Side-chain replacements in a nanobody against an actinomycete peptidoglycan-binding protein

The starting design was a nanobody (VHH) that took up no well-defined position on its target, a peptidoglycan-binding protein from Actinomycetes. All structures were computer models, and the effects on binding were predicted from them rather than measured.

The target sequence was: MAATPAHAAYGPCNTTVHRTDGLAVDNYYVVPARTGNGLSCYMQYQTGSENAVEALQKAILRCYGETYAAQRIRDTGGADGSYGNGTVEAVRWLQANRLGVSADGVYGPATRQAMRWPDYWRDPRNGDIEFISCYNPPF

The starting nanobody sequence was: QVQLQESGGGLVQAGGSLRLSCAASGSVSNIVQMGWYRQAPGKQRELVAVISYASTKYADSVKGRFTISRDNAKNTVYLQMDSLRPEDTAVYYCNAFVKDSGFRYYWGQGTQVTVSS

In silico complex, binder last:
């Protein structure tokens, strides 16, 4: 019997979007998304666009950098935009040990909502991008 | 180090107006945003209005009634609150978002606004 995708009700993440939590005028988060379907999308082994997977990997490296999850990503090529075994292991570990959601190694809305994400500031004077901190935004 | 001093709170009848002021002192050249948040009893603190250089953002519940402005020469931010409603009753907090070698938020002690029906 062939396994079915864990989140067949919504498609794979194929892009990223900027979202704000309303705290500052010029801040934003970079979040995996699906064109025409907002933030309801999934990523799993060999699934997800390069930029969507990279956004997840960067969030894990920046906001969970001291954990086994971040080390698995570093050991398997860093934020390379590929949802390989290192990323599967990292997501599964976070789900079990930090997020309190099903530990299936598959990124979806439950994992997104439980995660902390890097908040960035774009300087309106010169366009420079700077990291502020990690938060769990309400989206 | 930034210090914030709020003023202008008080008791006002519904439909009335108040103007809050917040003066910043200390390392003020690194302030990149100032604004106002409020907290009503039993509720979480929420954004009211923020101003960054020439850009502004307002909570939906206050758009068209409240106006934020900044006097850069005095390092002071103002909140003009018109058409006040009882649900605007809260402690209003001034906030400064500061970029130095890192990012930091500074908060005032709060000023009470009470709108009677």
């Amino acid at each position: 019997m062939a396994a079915t995708p864990a989140h067949a009700a919504y498609g794979p993440c194929n892009t990223t979007v900027h979202r704000t939590d309303g705290l500052a005028v010029d801040n934003y988060y970079v979040v995996p998304a699906r064109t025409g379907n907002g933030l309801s999308c999934y990523m799993q082994y060999q699934t997800g666009s390069e930029n969507a997977v990279e956004a997840l990997q960067k969030a894990i490296l920046r906001c969970y950098g001291e954990t086994y999850a971040a080390q698995r990503i570093r050991d398997t090529g860093g934020a390379d935009g590929s949802y390989g075994n290192g990323t599967v292991e990292a997501v599964r570990w976070l789900q079990a040990n930090r997020l309190g959601v099903s530990a299936d190694g598959v990124y979806g809305p439950a994992t997104r909502q439980a995660m902390r994400w890097p908040d960035y500031w774009r300087d309106p004077r010169n366009g420079d991008i700077e990291f502020i901190s990690c938060y769990n935004p309400p989206f | 180090q930034v210090q914030l001093q709020e003023s202008g709170g008080g008791l006002v009848q519904a439909g009335g107006s108040l103007r809050l002021s917040c003066a910043a002192s200390g390392s003020v050249s690194n302030i990149v945003q100032m604004g106002w948040y409020r907290q009503a009893p039993g509720k979480q603190r929420e954004l009211v209005a923020v101003i960054s250089y020439a850009s502004t953002k307002y909570a939906d519940s206050v758009k068209g009634r409240f106006t934020i402005s900044r006097d850069n020469a005095k390092n002071t931010v103002y909140l003009q609150m018109d058409s006040l409603r009882p649900e605007d009753t809260a402690v209003y907090y001034c906030n400064a978002f500061v970029k130095d070698s890192g990012f930091r938020y500074y908060w005032g002690q709060g000023t009470q606004v009470t709108v009677s029906s």

Residues were numbered sequentially along each chain, not by an antibody scheme. Each variant was made from the best design so far, termed the incumbent.

After the replacements Y to F at position 53 in CDR2 and K to R at position 99 in CDR3, the binder showed roughly the same predicted affinity as the starting design. Both were conservative, one removing a hydroxyl and the other preserving a positive charge. Neither design could be placed reliably on the target, and the start remained the incumbent.

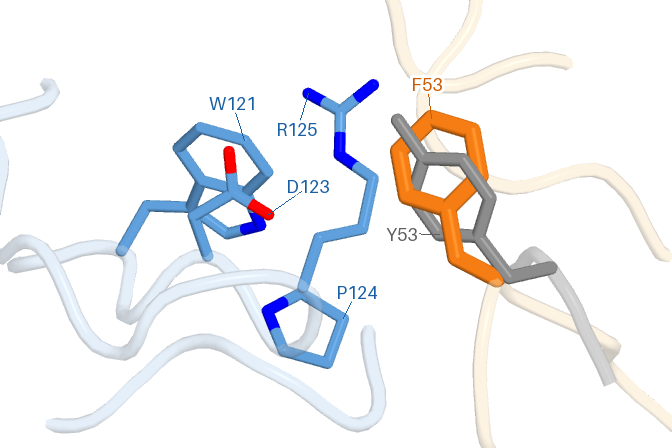
Y to F at position 53 near target W121, D123, P124 and R125, with the old side chain gray, the new one orange and the target's residues blue. Here and below, any dashes link polar atoms that lie close in one sampled model; the text goes by what most predictions agree on, which may be fewer bonds.

The second variant was modified through V to W at position 50 and K to F at position 57 in CDR2, with F to Y at position 97 in CDR3, and its predicted affinity fell. The added aromatic bulk produced no defined interface, so no contacts could explain the decline. The replacements were dropped.

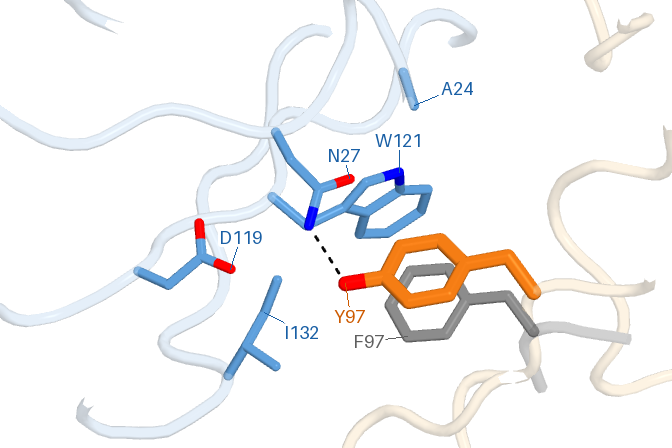
F to Y at position 97, with target A24, N27, D119, W121 and I132.

The modelled affinity conferred by Q to Y at position 33 in CDR1, with F to M at position 97 and F to I at position 103 in CDR3, trailed that of the incumbent. CDR3 gave up two aromatic rings, but the binding mode was still unresolved and no single replacement could be blamed. None was kept.

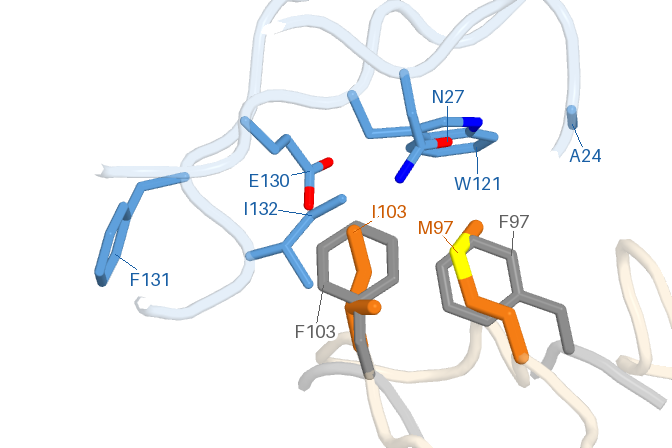
F to I at position 103 and F to M at position 97, with target A24, W121, E130 and I132.

After Y to F at position 53, F to W at position 97 and K to R at position 99, the binder showed a gain in predicted affinity. A defined interface appeared, in which binder F53 lay against the target loop residues P124 and R125. Binder W97 bridged target A24, in another loop, and the strand residues W121 and I132, while binder R99 rested against target W121 and formed a salt bridge with E130.

Only the tryptophan distinguished this variant from the first, so it accounted for the gain in this background. Its larger ring system probably spanned the hydrophobic patch more fully than phenylalanine could. All three replacements passed into the new incumbent.

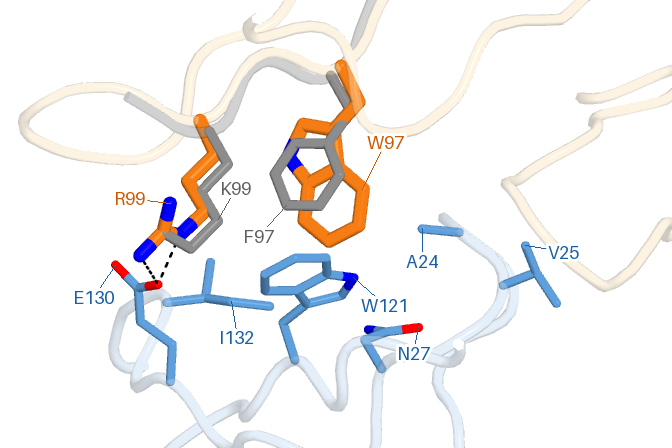
F to W at position 97 and K to R at position 99, with target A24, W121, E130 and I132.

The binder was next modified through F to D at position 53, and its computed affinity fell sharply. The ring that had met target P124 and R125 was gone, as was the defined binding mode. Although aspartate might have paired with the arginine, this loop apparently favored a broad nonpolar surface over a short charged group.

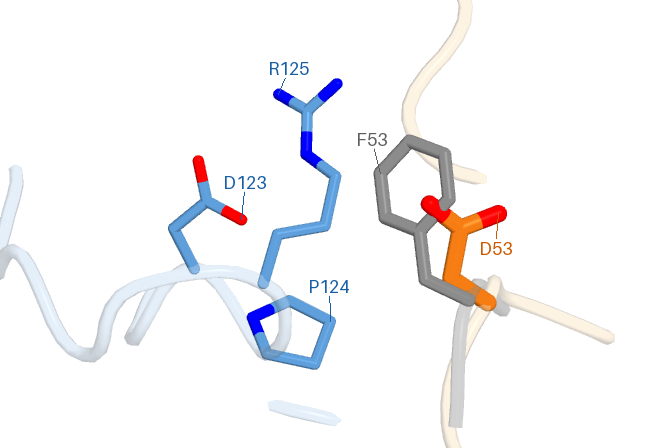
F to D at position 53, with target D123, P124 and R125.

The predicted affinity conferred by V to L at position 32 in CDR1, with S to R at position 52 and S to A at position 55 in CDR2, lay far below the incumbent's. Binder V32 had leaned on target W121, binder S52 had hydrogen-bonded to target D26, and binder S55 had grazed target V25 and D26. The variant had no settled placement. The larger side chains may have crowded the interface, although their effects were not separated.

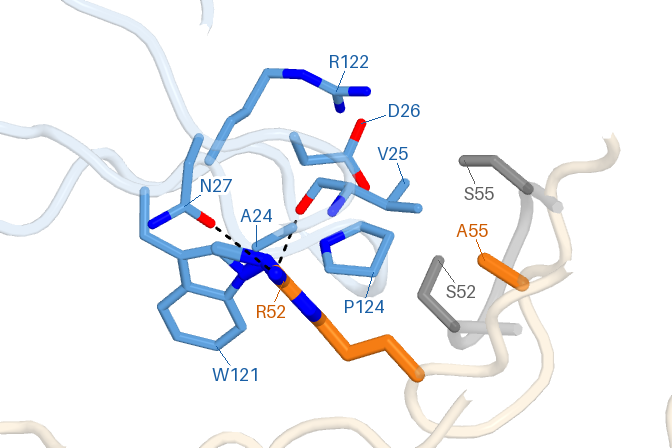
S to R at position 52 and S to A at position 55, with target residues including V25, D26 and P124.

After F to P at position 53, the binder showed a large loss in expected affinity. Packing against target P124 and R125 gave way to an uncertain orientation. Proline is nonpolar, but it lacks an aromatic face and restricts the backbone. Together with the aspartate result, this suggested that the aromatic ring mattered, and F53 was retained.

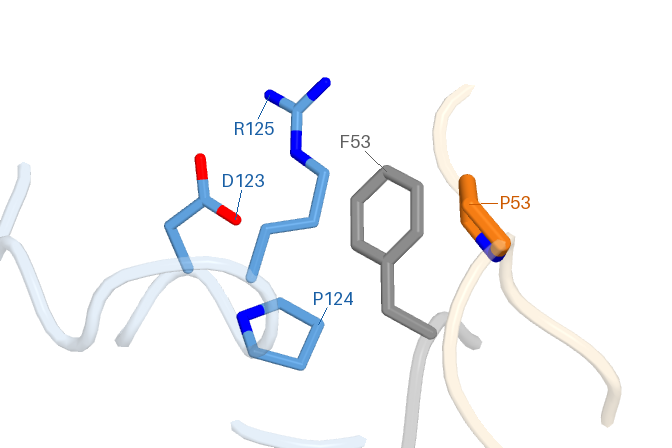
F to P at position 53, with target D123, P124 and R125.

CDR2 was then modified through A to G at position 54 and K to L at position 57, and predicted affinity rose. Binder A54 had touched target P124, whereas glycine made no consistent contact. At position 57, lysine had lain against target G22 and V25, while leucine met G22 and A24. The binder's framework residue L47 also gained contact with target L23. An uncharged, branched side chain plausibly suited this nonpolar loop, but the glycine may also have contributed. Both replacements were carried forward.

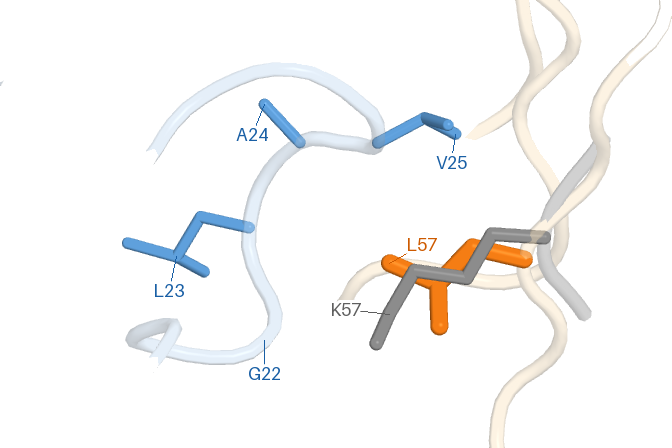
K to L at position 57, with target G22, L23, A24 and V25.

The computed affinity conferred by V to Y at position 50 in CDR2 and Y to H at position 105 in CDR3 fell far short of the incumbent's. Binder V50 had only skimmed target V25, as binder Y105 had target L23, yet the variant had no defined interface. Crowding by tyrosine or the greater polarity of histidine could have been responsible, and neither was kept.

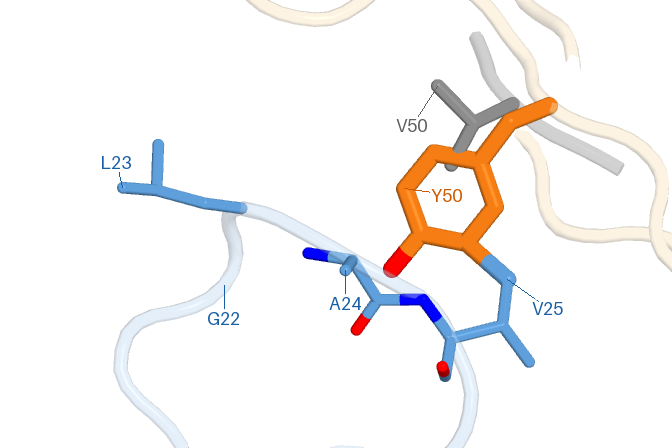
V to Y at position 50, with target G22, L23, A24 and V25.

After S to G at position 55, the binder showed a large gain in modelled affinity over the incumbent. The contacts did not explain this: both residues only brushed target V25, and binder F53 lost its packing against target P124. A second consecutive glycine may have let CDR2 turn with less strain. This variant became the incumbent.

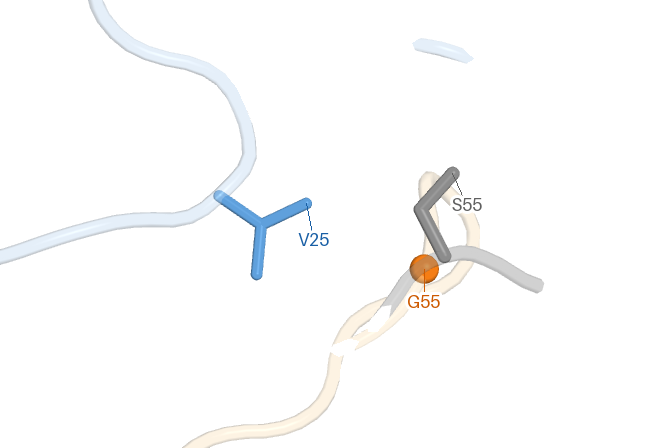
S to G at position 55, with target V25.

The binder was modified through G to Y at position 54 and F to M at position 103, and its predicted affinity fell steeply. The binding mode was no longer resolved. Binder G54 had lightly touched target V25, D26 and P124, perhaps leaving little room for a ring. Binder F103 had covered target W121, E130 and I132, a surface that flexible methionine may have matched less well.

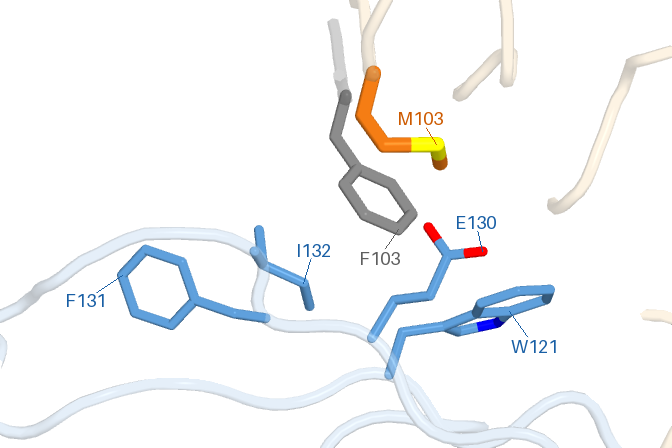
F to M at position 103, laid onto the earlier design's pose, with target W121, E130, F131 and I132.

The predicted affinity conferred by R to A at position 99 trailed the incumbent's by a wide margin. Alanine kept only a marginal contact with target W121 and lost both the packing and the salt bridge with E130. The position therefore appeared to need a long, positively charged side chain.

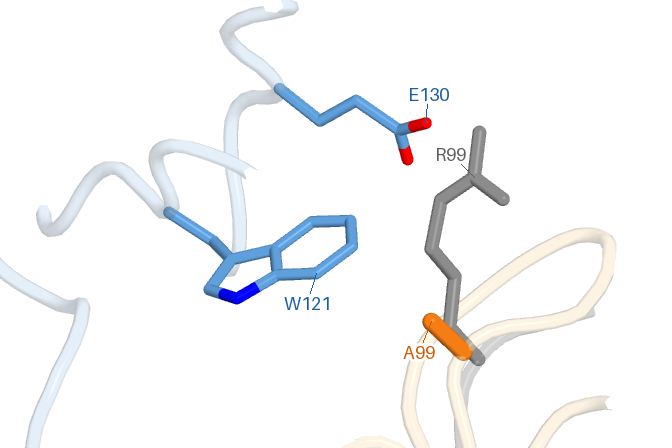
R to A at position 99, with target W121 and E130.

After Q to Y at position 33, F to E at position 53 and G to N at position 54, the binder showed a large loss in expected affinity. Binder Q33 had contacted target A24 and hydrogen-bonded to the backbone of V25, while binder F53 had rested on target R125. Losing these interactions or the glycine's flexibility could explain why the variant found no clear placement.

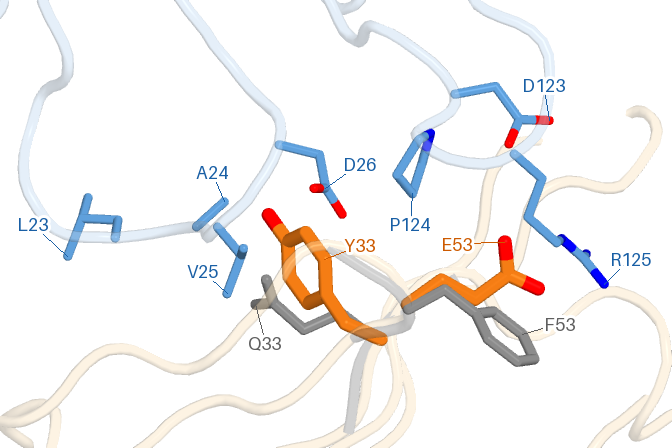
Q to Y at position 33 and F to E at position 53, laid onto the earlier design's pose, with target A24, V25, P124 and R125.

The binder was next modified through L to K at position 57, R to M at position 99 and Y to L at position 105, and its modelled affinity dropped greatly. It no longer sat in a defined way. Lysine restored a charge where leucine had covered target G22, L23 and A24, and methionine could not form the salt bridge with target E130. Either could have been costly, as could the change beside target L23 at binder position 105.

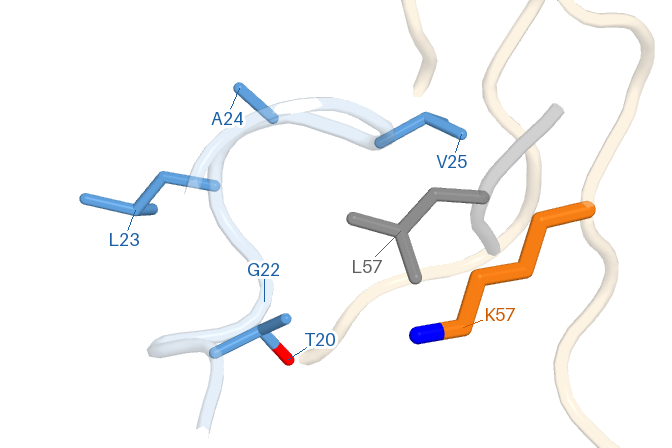
L to K at position 57, with target T20, G22, L23, A24 and V25.

The computed affinity conferred by V to E at position 32 and L to R at position 57 was far below the incumbent's. Both replacements put charges where nonpolar side chains had met the target, at W121 and along G22 to A24 respectively. The cost of burying those charges may explain the loss of a defined interface.

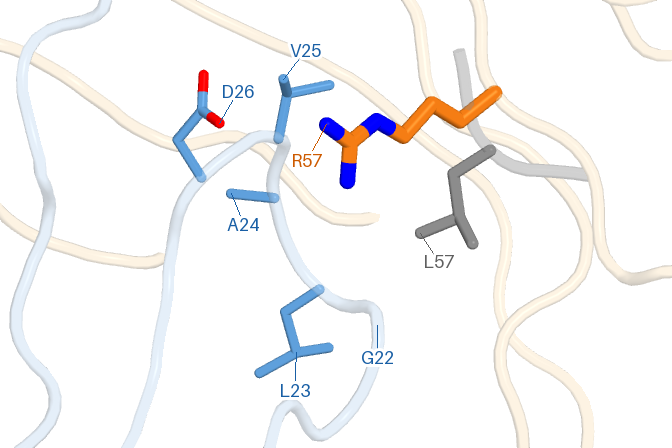
L to R at position 57, with target G22 through D26.

After Q to L at position 33, L to V at position 57 and W to Y at position 97, the binder showed a steep loss in predicted affinity, and its placement became uncertain. Leucine could not reproduce glutamine's hydrogen bond to target V25, valine had less reach along target G22 to A24, and tyrosine offered less ring surface to target A24, W121 and I132. Their individual effects were not isolated.

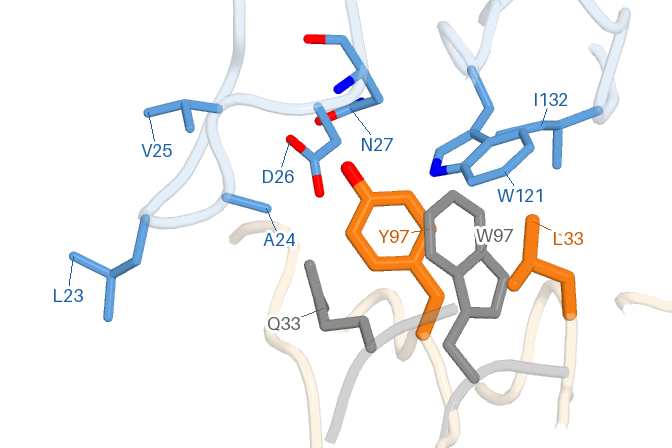
W to Y at position 97 and Q to L at position 33, with target A24, V25, W121 and I132.

The best design overall was the one completed by S to G at position 55, carrying F53, G54, G55, L57, W97 and R99. It had a confidently modelled interface and was predicted to bind far better than the start.

Its sequence was: QVQLQESGGGLVQAGGSLRLSCAASGSVSNIVQMGWYRQAPGKQRELVAVISFGGTLYADSVKGRFTISRDNAKNTVYLQMDSLRPEDTAVYYCNAWVRDSGFRYYWGQGTQVTVSS

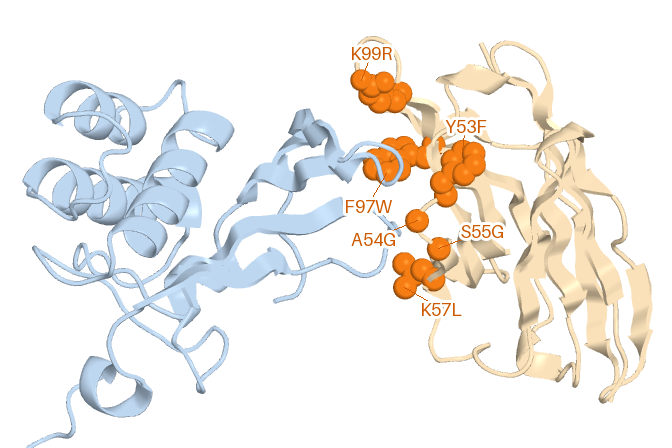
The whole final complex, with the target pale blue, the binder pale orange and the side chains that differ from the start as orange spheres.

The predictions favored a binder that covered target W121 and I132 with tryptophan at position 97 and phenylalanine at 103, with valine at 32 beside W121 and arginine at 99 paired with E130. Along the target loop from G22 to D26, they favored leucines at binder positions 47 and 57 and hydrogen bonds from glutamine at 33 and serine at 52. CDR2 fared best with an aromatic ring at 53 against target R125, followed by two glycines. The predictions disfavored aspartate or proline at 53 and truncation at 99. Less certainly, because the replacements came in groups, they also disfavored charges at 32 and 57, added bulk at 33, 50, 52 and 54, and smaller side chains at 97 and 103.